The binder, an antibody Fv, covers a patch of a muconolactone isomerase domain-containing protein from Corynebacterium alimapuense. The patch combines a helical stretch rich in acidic and basic residues with a loop of prolines and aromatic rings. All structures and binding effects here are model predictions, and experiments could show otherwise.

Target sequence: MPGQLFEGQLMSTWLIRLSAQLPAEMDPEARADLIERTRLAVEGWPEVQLWRLVGGWSVVAVVNSEHPHELIVELPLYPWLTVNIEPLAAF

Starting design: VH: QVQLVQSGSELKKPGASVKVSCKASEYNFTDYGMNWVKQAPGQGFEWMGWIFTKIGIATYAQGFTGRFVFSLDTSVSTAYLQISSLKAEDTATYYCANWRLSAFKYWGQGTTVTVSS VL: DVVMTQTPPSLPVNPGEPASISCRSSQSLLSSEGDTYLHWYLQKPGQSPQLLIYKASNRASGVPDRFSGSGSGTDFTLKISWVEAEDVGVYFCSQSLRTPDTFGGGTKLEIK

The two are predicted to dock like this:
């Protein structure tokens, strides 16, 4: 399943966990904007399955991508994210 | 009030380079990314990408991944757009912009780059 | 990319009359949280753009209440209940739901 050729490129399935650690002193409007735009960006990932964890800003995603890091580094919250990426295989 | 002040307009020949500056004031520079937007003469706007002002990592829109470089000097709250190997099609007004409420609320005054023989 | 289509491209109007500008998106601009990520800008002659309306219907600070935005899904309208000489310029819609942010082609408002 992971690494299967698709349209001339390799595709894998990834479990992505993201948690944001925003400074307490951050401007509240900037905090709100970054959170909002990051949510929109993650929701726009192709064929993504998403969950939000309760309390604070945390996201769990399952995505098919050849370059999962490229998705994450483009997120508005990236400078404040703790990132975990693990490959998935079918049971 | 947030202000974005850009460097002056420039007349260039094909093959030259240009570096546009955008100095920010009246907000915490590293709390917001800096966006660059192109407006060709008589045309609408193209988002070129943005740079994370906290860590200096740039994301470029498709079509702007080659000759275009975003950079920063955080000590003076300034973002830069550099365009190398200028072509006639690069003739445009370039804006730096900040987003608020998911829209671009603050814009620089624009820097017009004219590329002609 | 989300394609934004504006009509009309040019809108001549007499002072004191209403004006209406249409914007269509190639896909819905409604988020999972119920907000609509459609925005309107005015670029007055020789100036940078200014934000008029954000999230379809919210007026930006300092924008007169004769400007209003409406619509949902893929069809949006900017209305000016009466046009003044200072309203001359090019109006652009944009979307920020999906990267890259994209803009309509513009509507030039002119005084007859």

Binder residues are marked HC (heavy chain) or LC (light chain), and unmarked residues are the target's. Numbering is sequential along each chain. Each mutant is built on the current lead, initially the starting design.

## HC S102R with LC R98Y

This mutant combines S to R at HC position 102 with R to Y at LC position 98. HC S102 hydrogen-bonds to E36 and, through its backbone, to R37, while LC R98 bonds to the L40 backbone and rests on G44. The predicted binding verdict is strongly unfavorable. No reliable binding pose emerges, and neither mutation can be blamed alone.

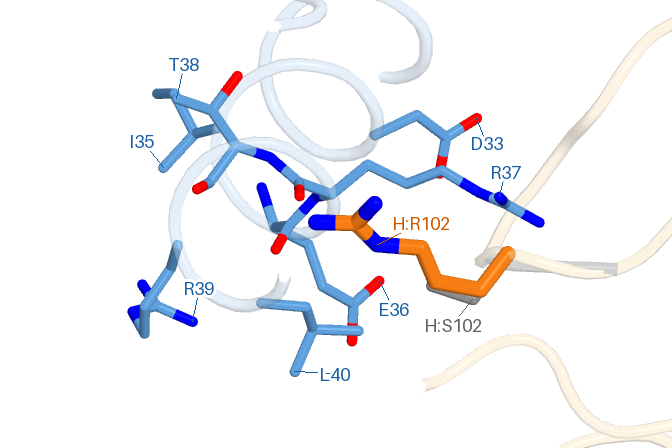
HC S102R overlaid on the earlier design's pose near D33, E36 and R37, with the old side chain gray, the new one orange and target residues blue. Here and below, any dashes link polar atoms that lie close in one sampled model; only those that persist from model to model count as bonds in the text.

## HC S102R with LC E33D

Here S to R at HC position 102 comes with E to D at LC position 33. LC E33 lies against R39, close to the like-charged E43. Grafting the pair onto the current lead greatly loosens its predicted grip. The pose is again uncertain. Suspicion falls on the shared arginine, perhaps crowded or repelled by R37, though it is never tested alone.

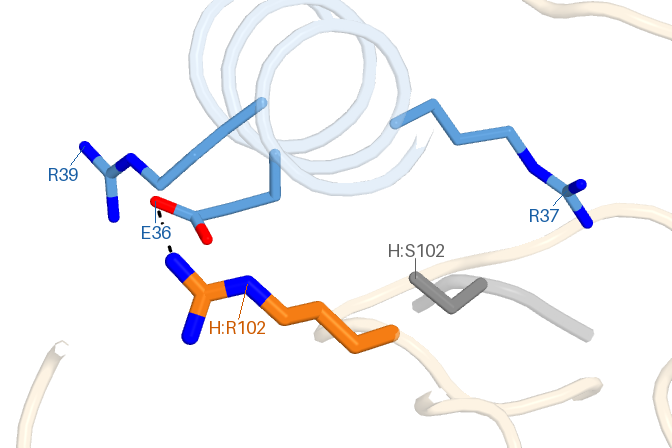
HC S102R with E36, R37 and R39.

## HC L101R

The mutation is L to R at HC position 101, in CDR-H3, where the backbone hydrogen-bonds to D33. It appears beneficial to predicted binding, and the mutant becomes the current lead. The backbone bond persists with no new contact. A positive charge probably suits the nearby acidic E29, D33 and E36.

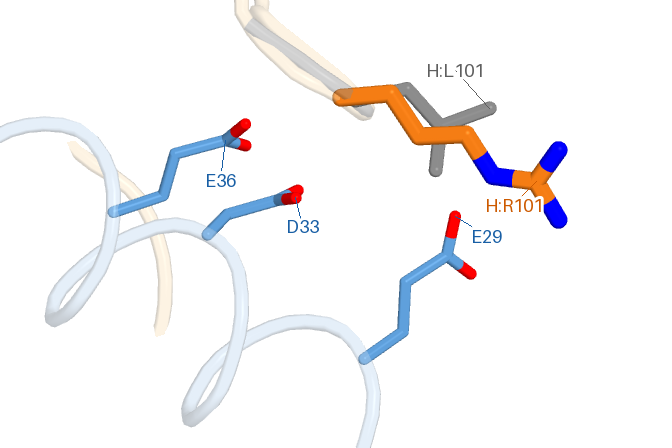
HC L101R with E29, D33 and E36.

## LC S31Y

S to Y at LC position 31 replaces a CDR-L1 serine that only grazes L40. The computed verdict is unfavorable. The tyrosine packs against L40 and E43 and bonds to E43, but LC S32 loses its bond to E43, LC E33 leaves R39, and LC R98 releases L40. The ring seems to displace more than it adds.

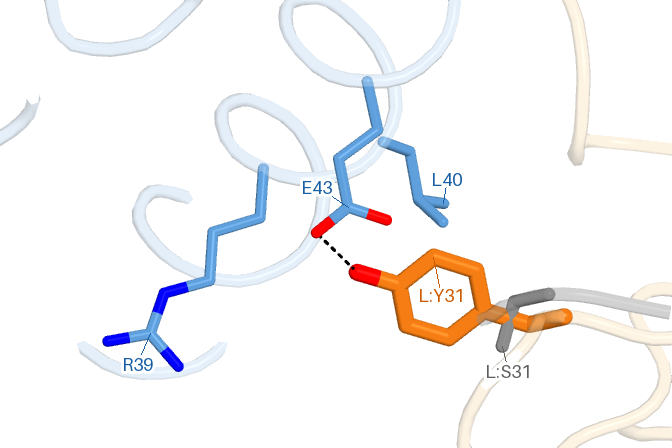
LC S31Y with R39, L40 and E43.

## HC Y32P

Y to P at HC position 32 replaces a CDR-H1 tyrosine that lies on A30 and bonds to its backbone and to D27. The mutation loosens the lead's modelled grip. Proline reaches L34 and W80, but the tyrosine's bonds vanish and HC D31 loses D27 and A30. Proline's rigid backbone may reshape the loop.

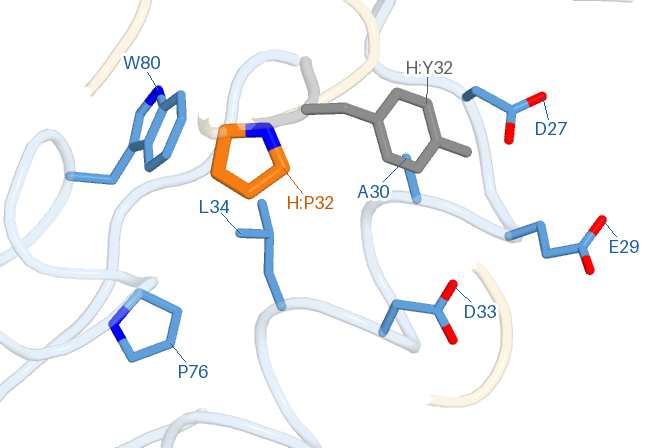
HC Y32P with D27, A30, L34 and W80.

## HC W50L

W to L at HC position 50 changes a CDR-H2 residue that packs against P76. This appears detrimental to predicted binding. Leucine makes no lasting contact, and HC F52 slips off Y78. The broad tryptophan ring is probably needed to reach the proline.

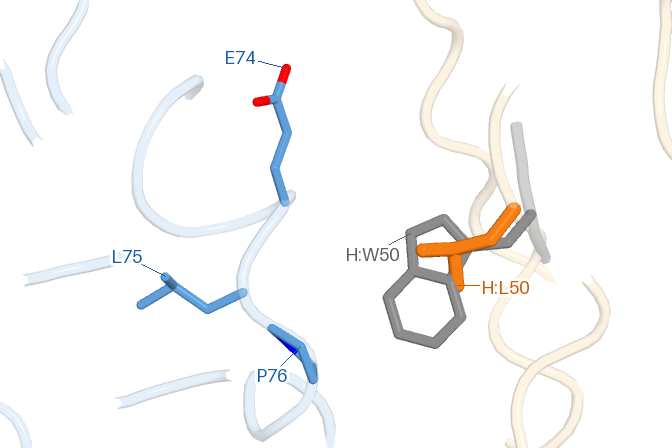
HC W50L with E74, L75 and P76.

## HC F52L

Nearby, F to L at HC position 52 alters a residue touching L75, P76, Y78 and P79. The predicted verdict is favorable, making this the current lead. Leucine keeps all but L75, while HC I57 gains Y78 and HC Y32 gains D33. A smaller side chain may let its neighbors settle closer.

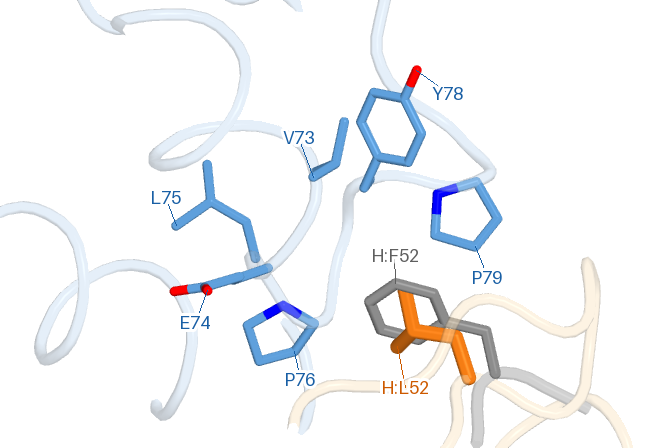
HC F52L with L75, P76, Y78 and P79.

## HC I57T

I to T at HC position 57 swaps out the isoleucine now resting on Y78. Grafting it onto the lead weakens the computed grip. Threonine merely brushes V73, and HC W99 loses P76, although HC R100 picks up E29. A shorter, more polar side chain likely covers the Y78 ring poorly.

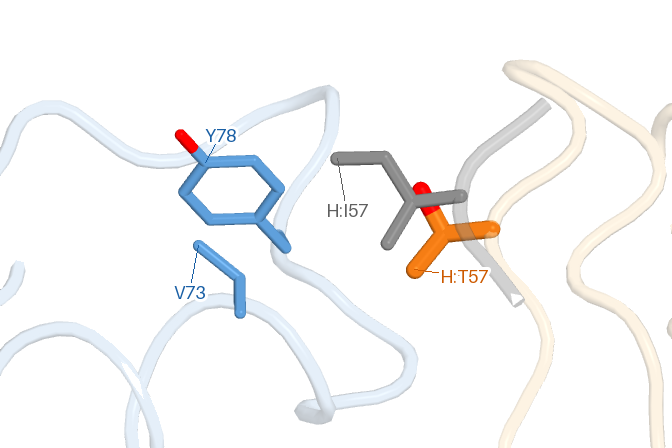
HC I57T with V73 and Y78.

## HC D31Y with HC G33P

This mutant pairs D to Y at HC position 31 with G to P at HC position 33. The aspartate touches A30, and the glycine has no stable contact. Together they appear beneficial to predicted binding, and both enter the current lead. The tyrosine covers M26 and A30, while the proline grazes L34 and P76. Added nonpolar contact, less negative charge or a stiffer loop could each contribute, and their shares are unknown.

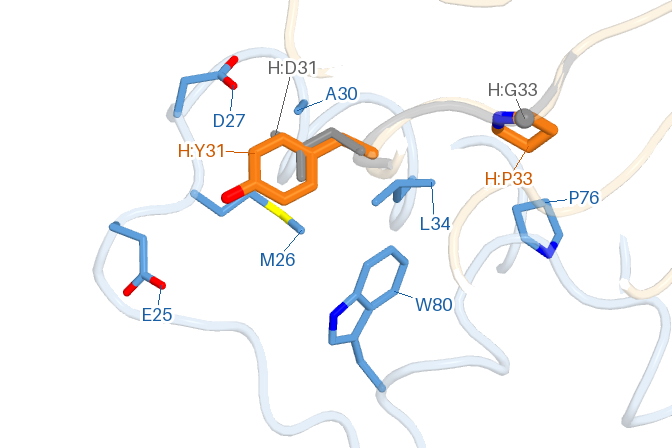
HC D31Y and G33P with M26, A30, L34 and P76.

## HC Y32V

V now takes a turn in CDR-H1, with Y to V at HC position 32, where the tyrosine packs against and hydrogen-bonds to A30 and D33. The modelled verdict is neutral, so the lead stays. Valine only skims A30, but HC R100 forms salt bridges with E29 and D33, and HC P33 settles on L34. These may offset the lost tyrosine contacts.

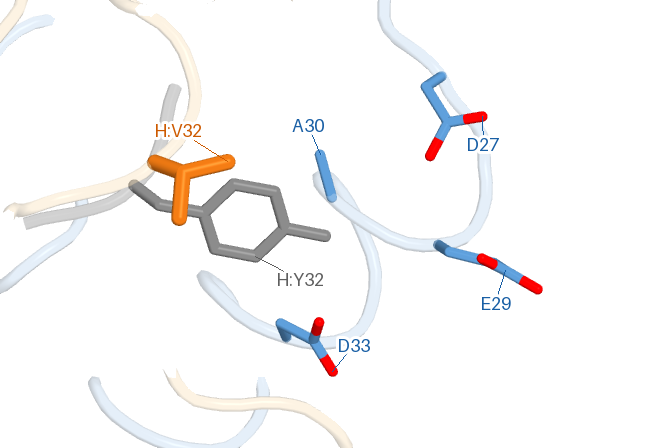
HC Y32V with E29, A30 and D33.

## LC D35N

D to N at LC position 35 removes a negative charge close to E36. The lead's predicted grip is essentially unchanged. Asparagine hardly meets E36, and LC E33 now sits near E43, so one repulsion may simply replace another.

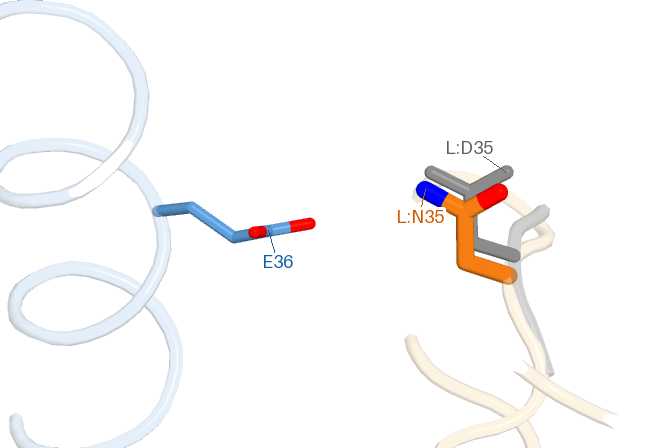
LC D35N with E36.

## HC I55T with HC R101K

I to T at HC position 55 accompanies R to K at HC position 101. The isoleucine lies on Y78 and P79, and the arginine's backbone bonds to D33. The pair appears inconsequential for predicted binding. Threonine keeps only P79, and HC W50 gains a bond to the E74 backbone. Lysine preserves the D33 bond and the positive charge, consistent with charge being what counts there.

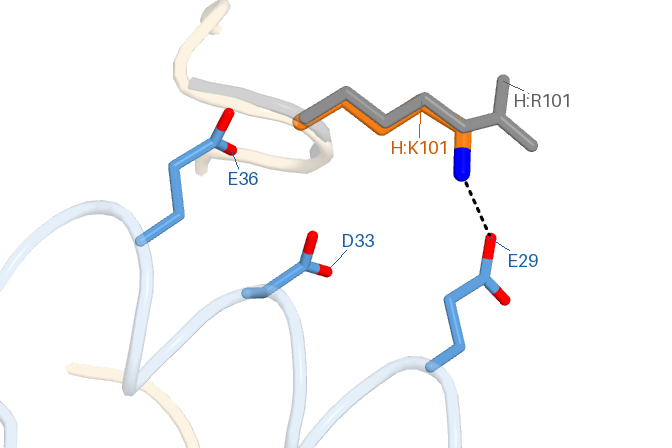
HC R101K with E29, D33 and E36.

## HC W99L with LC R98L

W to L at HC position 99 joins R to L at LC position 98. The tryptophan spans D33, R37 and P76, and the arginine holds L40 and G44. The computed verdict is unfavorable. HC L99 retains only R37, LC L98 scarcely reaches G44, and HC Y32 loses D33. Losing a ring that bridges helix and loop is a plausible cause, though it is not isolated.

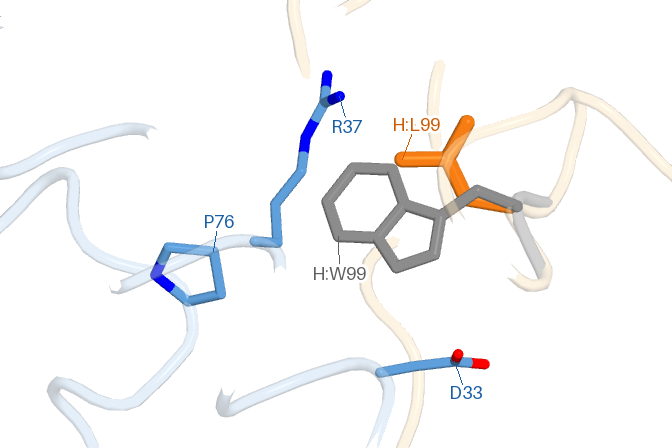
HC W99L with D33, R37 and P76.

## HC L52A

L to A at HC position 52 trims a side chain lying against Y78 and P79. This leaves the modelled grip about the same. Alanine has no persistent contact, and HC I57 loses Y78, so the contacts do not explain the tolerance. The earlier gain may owe more to removing phenylalanine than to adding leucine.

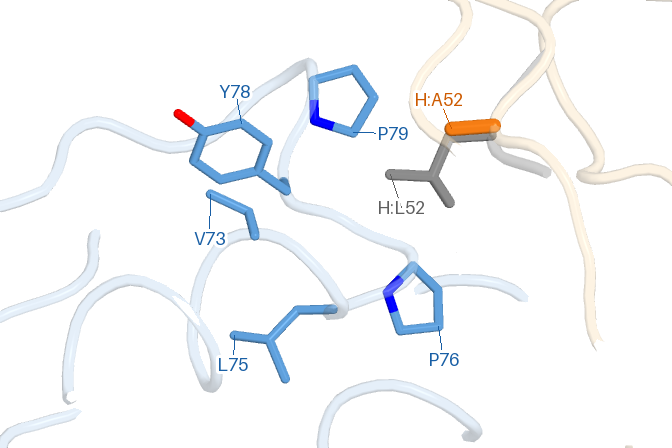
HC L52A with P76, Y78 and P79.

## HC S102Q

S to Q at HC position 102 lengthens a residue currently hydrogen-bonded to R37. It appears to matter little for predicted binding. Glutamine bonds instead to E36 and the D33 backbone, and packs against E36 and R37, probably an even trade. Since a longer neutral residue fits, arginine's charge or extra reach may explain its earlier results.

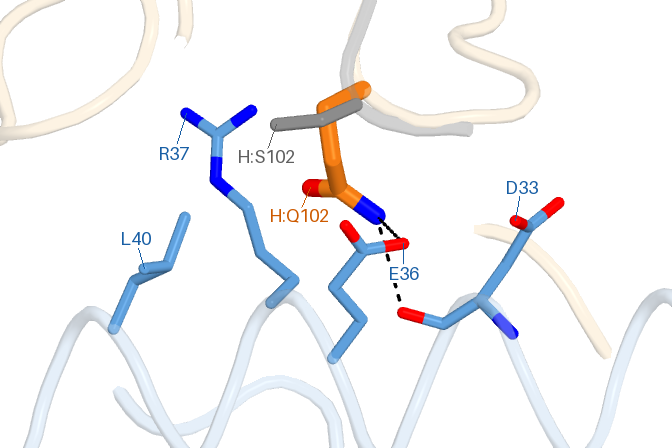
HC S102Q with D33, E36 and R37.

## LC S31N

S to N at LC position 31 revisits the serine at the edge of L40. The predicted verdict is neutral. Asparagine packs against L40 without disturbing neighboring contacts, suggesting room for a modest side chain but not for tyrosine.

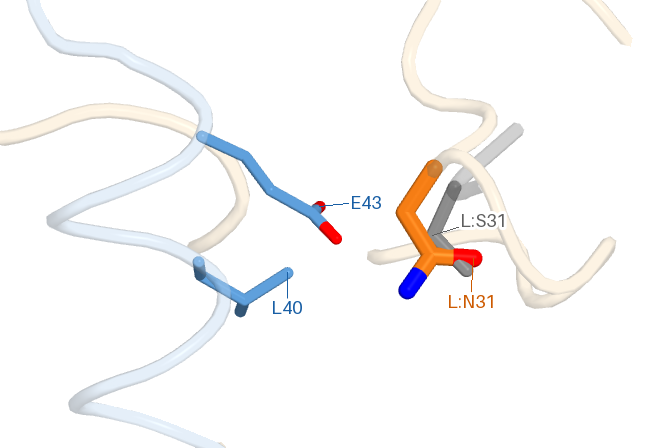
LC S31N with L40 and E43.

## HC I55L

I to L at HC position 55 changes the branching of the residue on Y78 and P79. Grafted onto the lead, it leaves the expected grip much as it was. Leucine covers the same residues, so exact shape seems unimportant here.

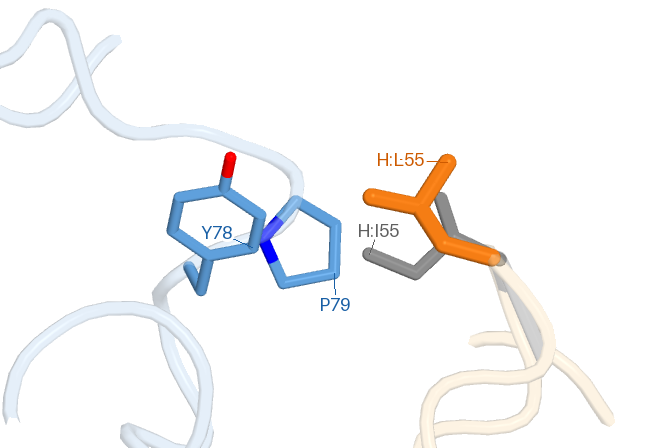
HC I55L with Y78 and P79.

## LC R98S

R to S at LC position 98 shortens the CDR-L3 residue that bonds to the L40 backbone and touches G44. This appears inconsequential for predicted binding, although serine keeps neither contact. The arginine seems dispensable, which points toward HC S102R and HC W99L in the earlier pairs without clearing tyrosine or leucine here.

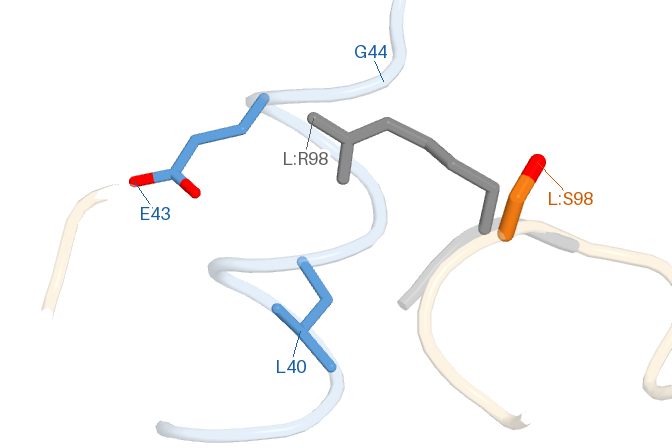
LC R98S with L40, E43 and G44.

## What the target wants

The best design carries HC D31Y, G33P, F52L and L101R. It is predicted to bind far better than the starting design, with a confidently modelled interface.

Final design: VH: QVQLVQSGSELKKPGASVKVSCKASEYNFTYYPMNWVKQAPGQGFEWMGWILTKIGIATYAQGFTGRFVFSLDTSVSTAYLQISSLKAEDTATYYCANWRRSAFKYWGQGTTVTVSS VL: DVVMTQTPPSLPVNPGEPASISCRSSQSLLSSEGDTYLHWYLQKPGQSPQLLIYKASNRASGVPDRFSGSGSGTDFTLKISWVEAEDVGVYFCSQSLRTPDTFGGGTKLEIK

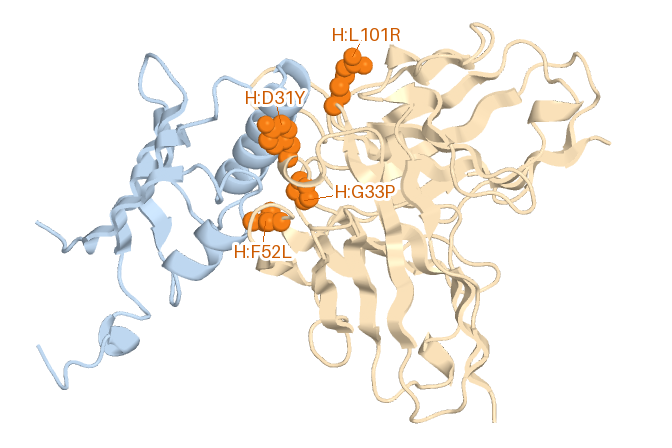
The final complex, with the target pale blue, the binder pale orange and side chains that differ from the start as orange spheres.

On the P76 to W80 loop, the predictions favor nonpolar cover: tryptophan at HC 50, isoleucine at HC 57, and something smaller than phenylalanine at HC 52. HC W99 probably helps by linking this loop to the helix, and HC Y31 with P33 suits the surface around M26 and A30.

Along the charged helix, they favor a positive residue at HC 101 and a neutral polar one at HC 102. LC Y37 and K55 hold E36, and LC D101 pairs with R37, though these go untested. HC 55, LC 35 and LC 98 tolerate some change.

The predictions argue against proline at HC 32, a bulky ring at LC 31, shrinking HC 50 or 57, and probably arginine at HC 102 or leucine at HC 99.